# Recognition of a DUF2188 protein by a nanobody

The starting design was a nanobody (VHH) that had no reliably predicted position on its target, a DUF2188 domain-containing protein from Corynebacterium bovis. Every structure and binding outcome described here was computed rather than measured.

Target sequence: MSDNENANVHQTWDQDRQQWKVQSEGAEQAASYHDTEEEAREAAQTIARNRGTDWIKHRQEDNTIQERRSYSE

Starting nanobody: QVQLQESGGGLVQAGGSLRLSCAVSGSISSLSHTDWYRQAPGKQRELVASLGRRGNTNYADSVKGRFTITRDNAKNTVYLQMNSLKPEDTAVYYCHALDTSYAPTGEGEHYWGQGTQVTVSS

Numbering is sequential along each chain rather than by an antibody scheme, and residues belong to the nanobody unless marked as the target's. Each variant was built from and compared with the reference, the best design so far.

## Variant 1

Two CDR3 residues without definable contacts changed: A to S at position 103 and H to D at position 110. The modelled interaction got weaker. The nanobody still had no settled placement, so contacts offered no explanation.

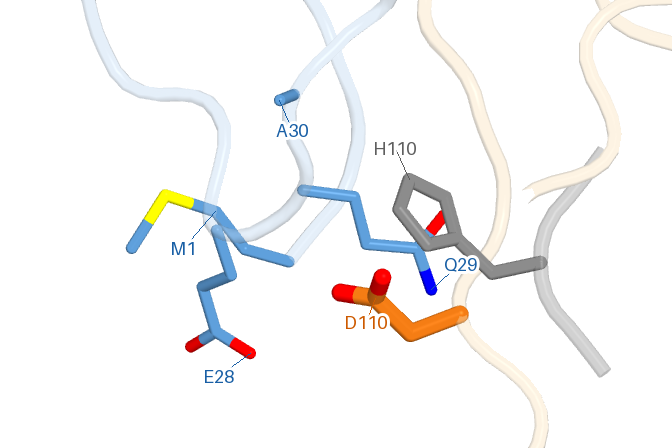
H to D at position 110 near target Q29 and A30, with the old side chain gray, the new one orange and target residues blue. In every panel, a dashed line is a polar contact in that particular model; only those that persist from model to model count as bonds in the text.

## Variant 2

The edits were S to N at position 50 and N to I at position 56, in CDR2, where contacts were likewise undefined. The modelled interface improved, and this became the reference.

A credible pose emerged: N50 lay against target R17 and hydrogen-bonded to its backbone, while I56 rested on target D35. A polar anchor beside a nonpolar support may have fixed the loop, though neither edit was tested alone.

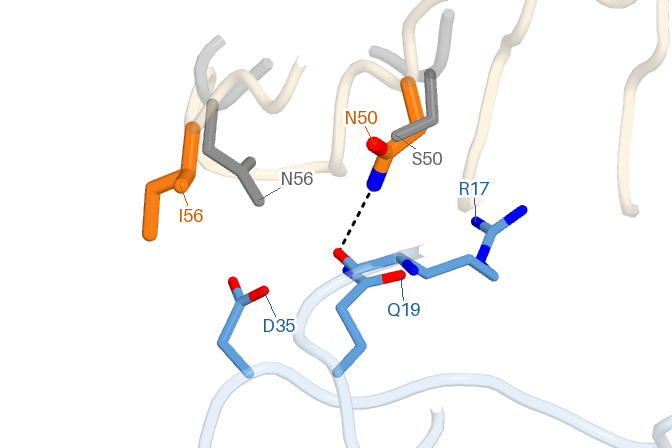
S to N at position 50 and N to I at position 56, with target R17, Q19 and D35.

## Variant 3

H110 leaned on target Q29 and hydrogen-bonded to the backbone of target A30. The edit, H to L at position 110, was predicted to be severely damaging. The pose became uncertain. Leucine offers bulk but no side-chain hydrogen bond, suggesting that this site needed more than filling.

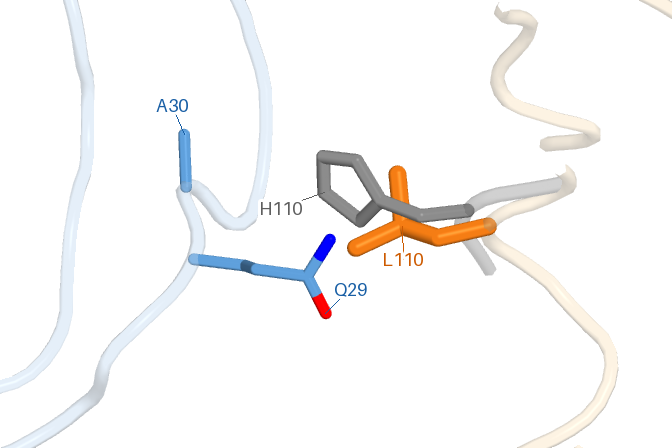
H to L at position 110, overlaid on the reference pose, with target Q29 and A30.

## Variant 4

N to Y at position 50 replaced a partner of target R17, and G to F at position 106 replaced a CDR3 glycine that grazed target A31 and I47. The modelled interface deteriorated sharply. No dependable placement remained; either aromatic ring may have been too large.

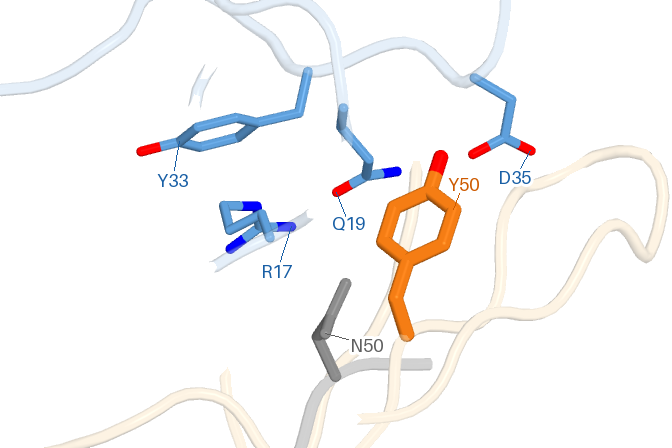
N to Y at position 50, with target R17, Q19, Y33 and D35.

## Variant 5

In CDR2, N58 hydrogen-bonded to the backbone of target D16 and lay against target Q18. With N to S at position 58, the modelled interaction got much weaker and the pose indefinite. Serine is also polar, but was probably too short to make the same contacts.

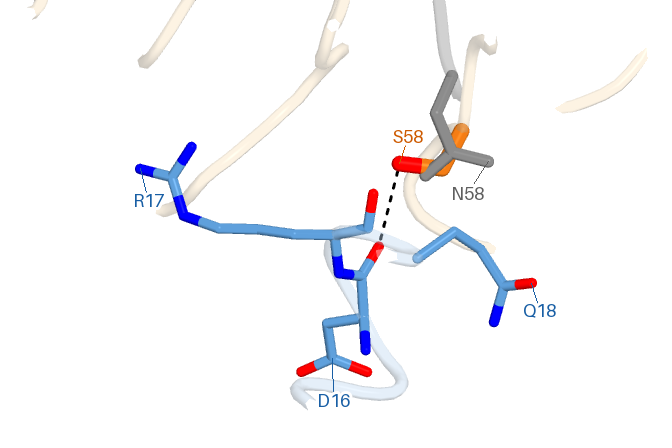
N to S at position 58, with target D16, R17 and Q18.

## Variant 6

G to F at position 106 accompanied G to I at position 108. G106 had brushed target A31 and I47, and G108 target A30 and A31. The pair was predicted to be highly damaging, leaving no clear binding arrangement. The glycines may have provided clearance or backbone flexibility.

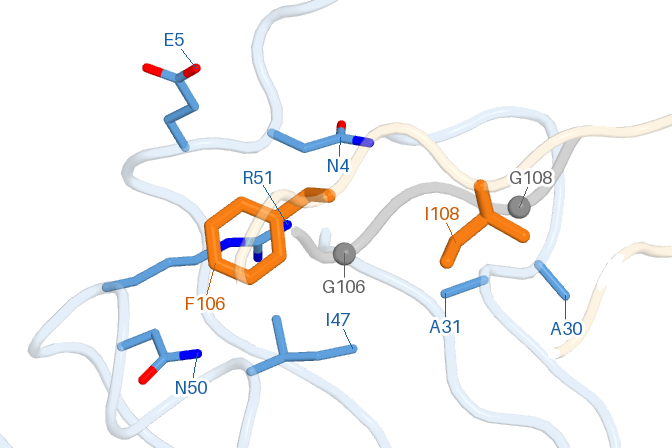
G to F at position 106 and G to I at position 108, near target A30, A31 and I47.

## Variant 7

N to A at position 50 and H to I at position 110 replaced residues bonded to the target backbone at R17 and A30, respectively. The modelled interface deteriorated greatly and lost its defined pose. Neither new side chain can hydrogen-bond, a plausible cause.

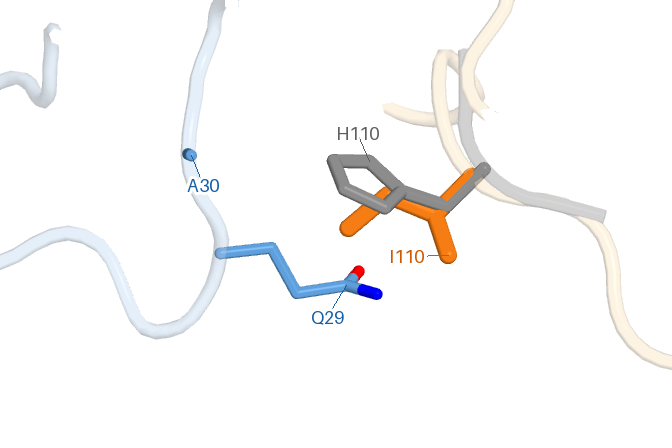
H to I at position 110, superimposed on the reference pose, with target Q29 and A30.

## Variant 8

The edits were N to L at position 58, which contacted target D16 and Q18, and G to T at position 106, which skimmed target A31 and I47. A far weaker modelled interaction followed, with uncertain placement. Leucine approximates asparagine's size without its polarity, although threonine may also have crowded CDR3.

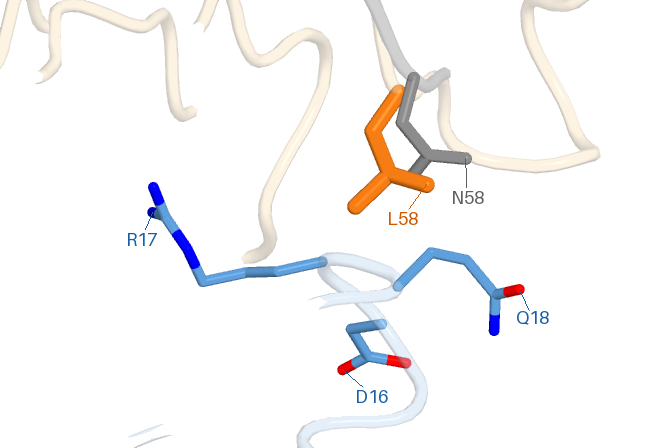
N to L at position 58, laid over the reference pose, with target D16, R17 and Q18.

## Variant 9

This variant combined G to L at position 106 with E to L at position 107. G106 had lightly touched target A31 and I47, and E107 target N4, S24, A31 and R51. The modelled interaction got weaker, and no firm pose survived. Leucines perhaps suited these partly polar surroundings poorly.

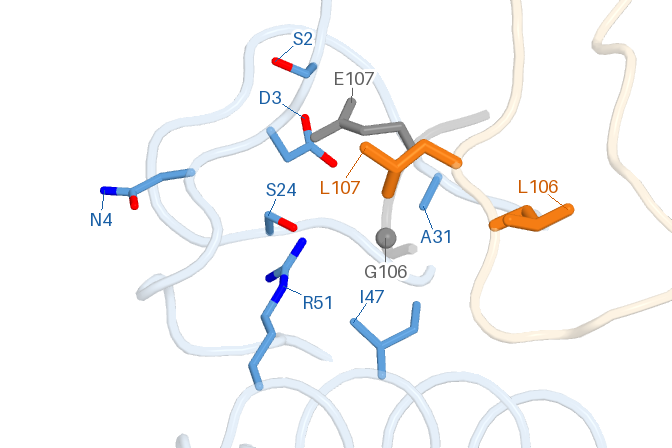
G to L at position 106 and E to L at position 107, near target N4, S24, A31, I47 and R51.

## Variant 10

Two partners of target R17 changed: D to E at position 35, its salt-bridge partner in CDR1, and N to F at position 50, which bonded to its backbone. The combination was predicted to be damaging, and the placement became unreliable. Glutamate kept the charge but added length, while phenylalanine lacked the amide; either could have disturbed the fit.

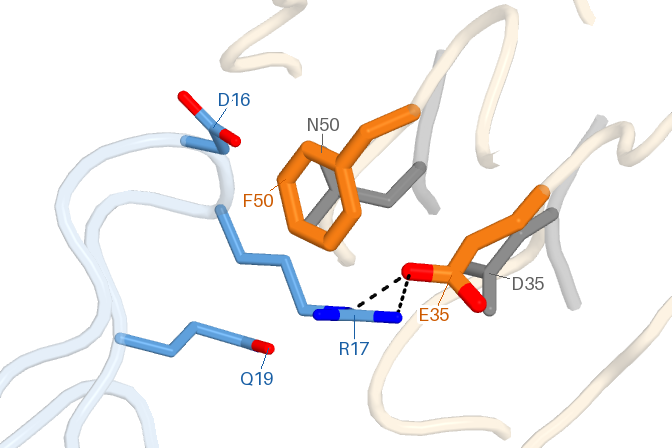
D to E at position 35 and N to F at position 50, with target D16, R17 and Q19.

## Variant 11

A to K at position 103, which had no persistent target contact, joined H to N at position 110, beside target Q29 and A30. The modelled interface deteriorated markedly, without a settled pose. Asparagine may not have reproduced the ring's geometry, but lysine's contribution was unresolved.

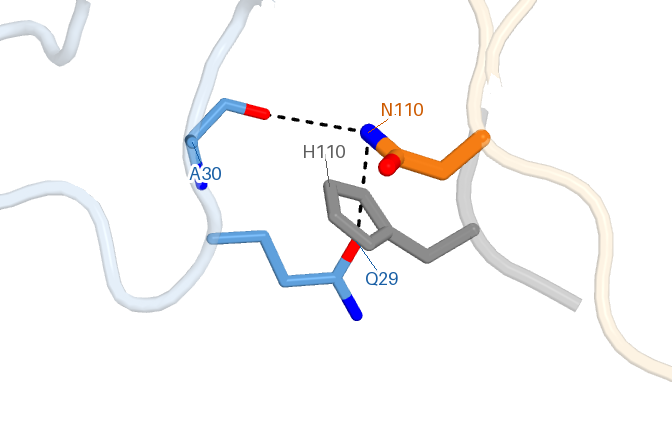
H to N at position 110, with target Q29 and A30.

## Variant 12

G to A at position 108 altered a light contact with target A30 and A31, and H to D at position 110 altered the partner of target Q29 and A30. The modelled interaction weakened and the pose became doubtful. Losing histidine's ring or glycine's flexibility could have been responsible.

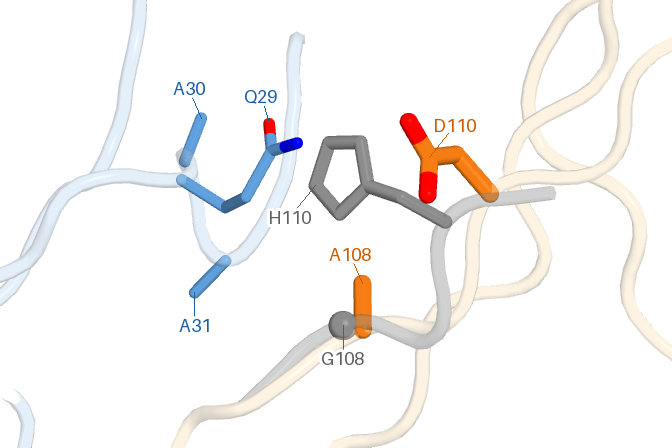
G to A at position 108 and H to D at position 110, with target Q29, A30 and A31.

## Variant 13

N to Y at position 50, against target R17, came with T to S at position 105, a CDR3 site without lasting target contact. The edits were predicted to be strongly damaging, and no trustworthy pose remained. The echo of variant 4 cast suspicion on tyrosine without isolating it.

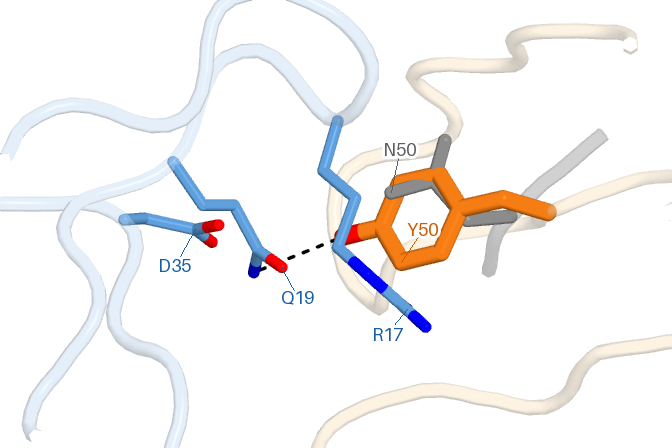
N to Y at position 50, with target R17, Q19 and D35.

## Variant 14

CDR1 received S to R at position 30 and H to N at position 33. S30 had no consistent target contact, whereas H33 lay against target Y33 and hydrogen-bonded to its backbone. The modelled interaction got much stronger, making this the reference.

N33 now hydrogen-bonded to target R17 and Q19, while R30 found no steady partner. The smaller amide may have fitted this polar patch better, though an indirect effect of arginine could not be excluded.

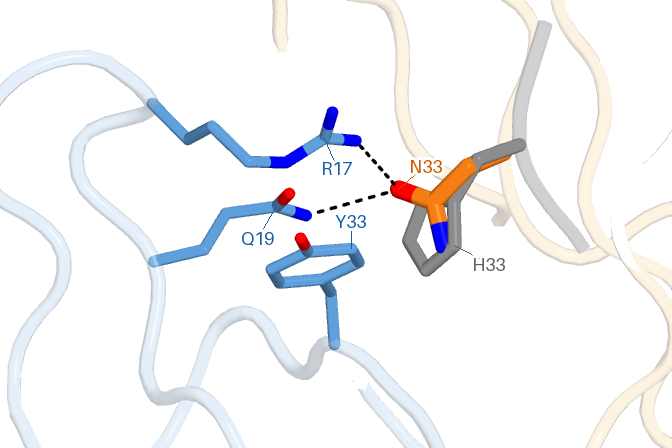
H to N at position 33, with target R17, Q19 and Y33.

## Variant 15

The edits were D to E at position 35, salt-bridged to target R17, and L to P at position 98, a CDR3 residue resting on target S32 and Y33. The modelled interface deteriorated severely, and its geometry became uncertain. Proline may have distorted the loop's base, or glutamate misaligned the bridge.

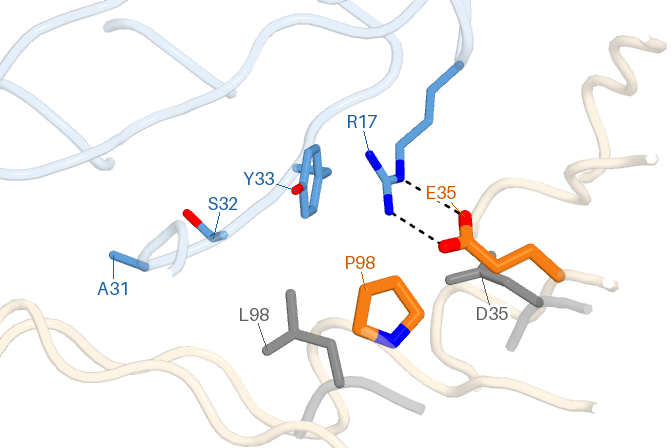
D to E at position 35 and L to P at position 98, with target R17, A31, S32 and Y33.

## Variant 16

N to E at position 33 replaced the amide bonded to target R17 and Q19, and H to R at position 110 replaced the ring bonded to target Q29 and A30. The modelled interaction became far weaker, with no assured placement. Both longer, charged side chains may have overshot their partners.

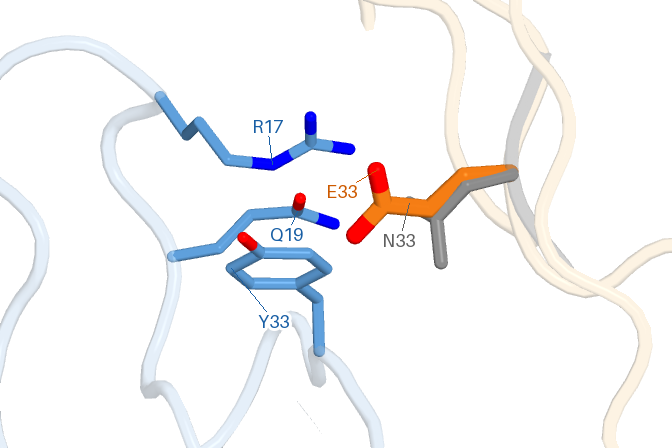
N to E at position 33, overlaid on the reference pose, with target R17, Q19 and Y33.

## Variant 17

A103 still had no stable target contact. The single edit A to L at position 103 was predicted to be advantageous and was carried into the reference.

L103 nestled against target A31 and I47, and neighbouring P104 gained contact with target T46 and I47. Hydrogen bonds were lost between N33 and target R17, E107 and target S24, and the backbones of G108 and target A31. Burying nonpolar surface apparently outweighed those losses.

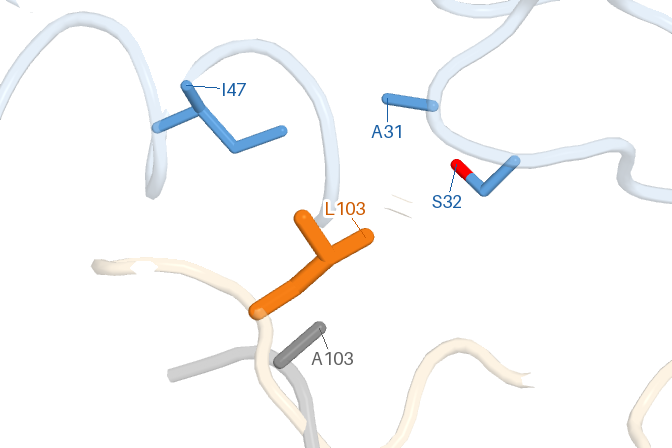
A to L at position 103, with target A31, S32 and I47.

## Variant 18

D to N at position 35 neutralized the salt-bridge partner of target R17, while P to L at position 104 replaced the ring lying on target helix residues T46 and I47. The modelled interface deteriorated steeply, leaving the pose unresolved. Lost charge, lost loop rigidity or both were plausible causes.

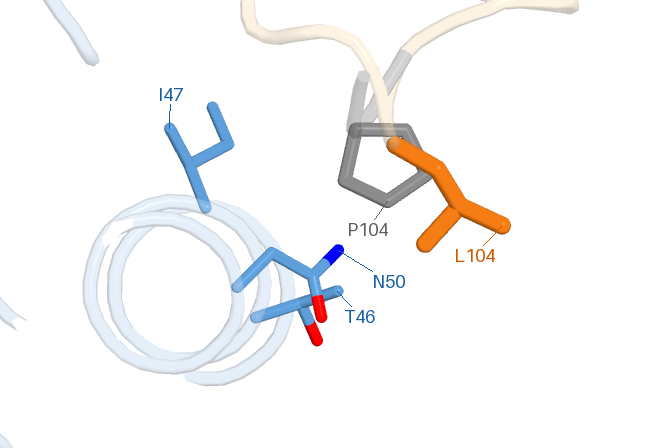
P to L at position 104, with target T46, I47 and N50.

## The resulting design

Variant 17 was best overall, with a confidently predicted interface and a far stronger modelled interaction than the start. It carried R30, N33, N50, I56 and L103.

Final nanobody: QVQLQESGGGLVQAGGSLRLSCAVSGSISRLSNTDWYRQAPGKQRELVANLGRRGITNYADSVKGRFTITRDNAKNTVYLQMNSLKPEDTAVYYCHALDTSYLPTGEGEHYWGQGTQVTVSS

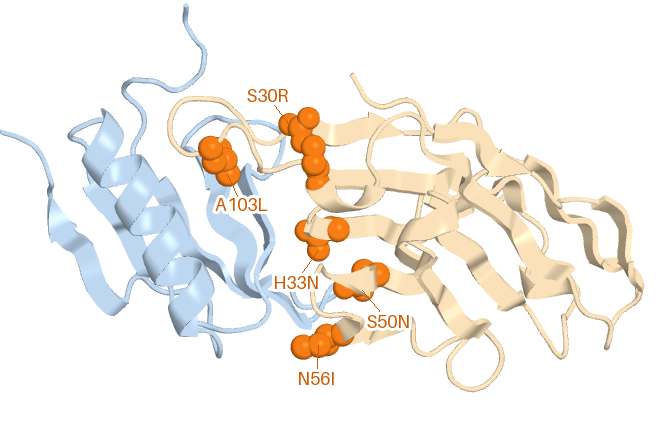
The final complex, with the target pale blue, the nanobody pale orange and side chains differing from the start as orange spheres.

## What the target wants

The predictions favored surrounding target R17 with a short acid at 35, a compact amide at 50, and framework residues Y37 for hydrogen bonding and L47 for packing. Nearby, N58 reached the backbone of target D16, I56 covered target D35, and R54 salt-bridged target E39. R30 and N33 were favored as a pair, although neither was among the main final contacts.

In CDR3, the models favored L98 and T100 against target S32, and nonpolar L103 and P104 against target I47. E107 hydrogen-bonded to target N4, and H110 combined packing on target Q29 with a backbone bond to target A30.

The clearest edits to avoid were leucine at 110 and serine at 58, each predicted to be severely damaging alone. Paired edits also argued, less conclusively, against enlarging G106 or G108, putting aromatics at 50, lengthening or neutralizing D35, and replacing L98 or P104.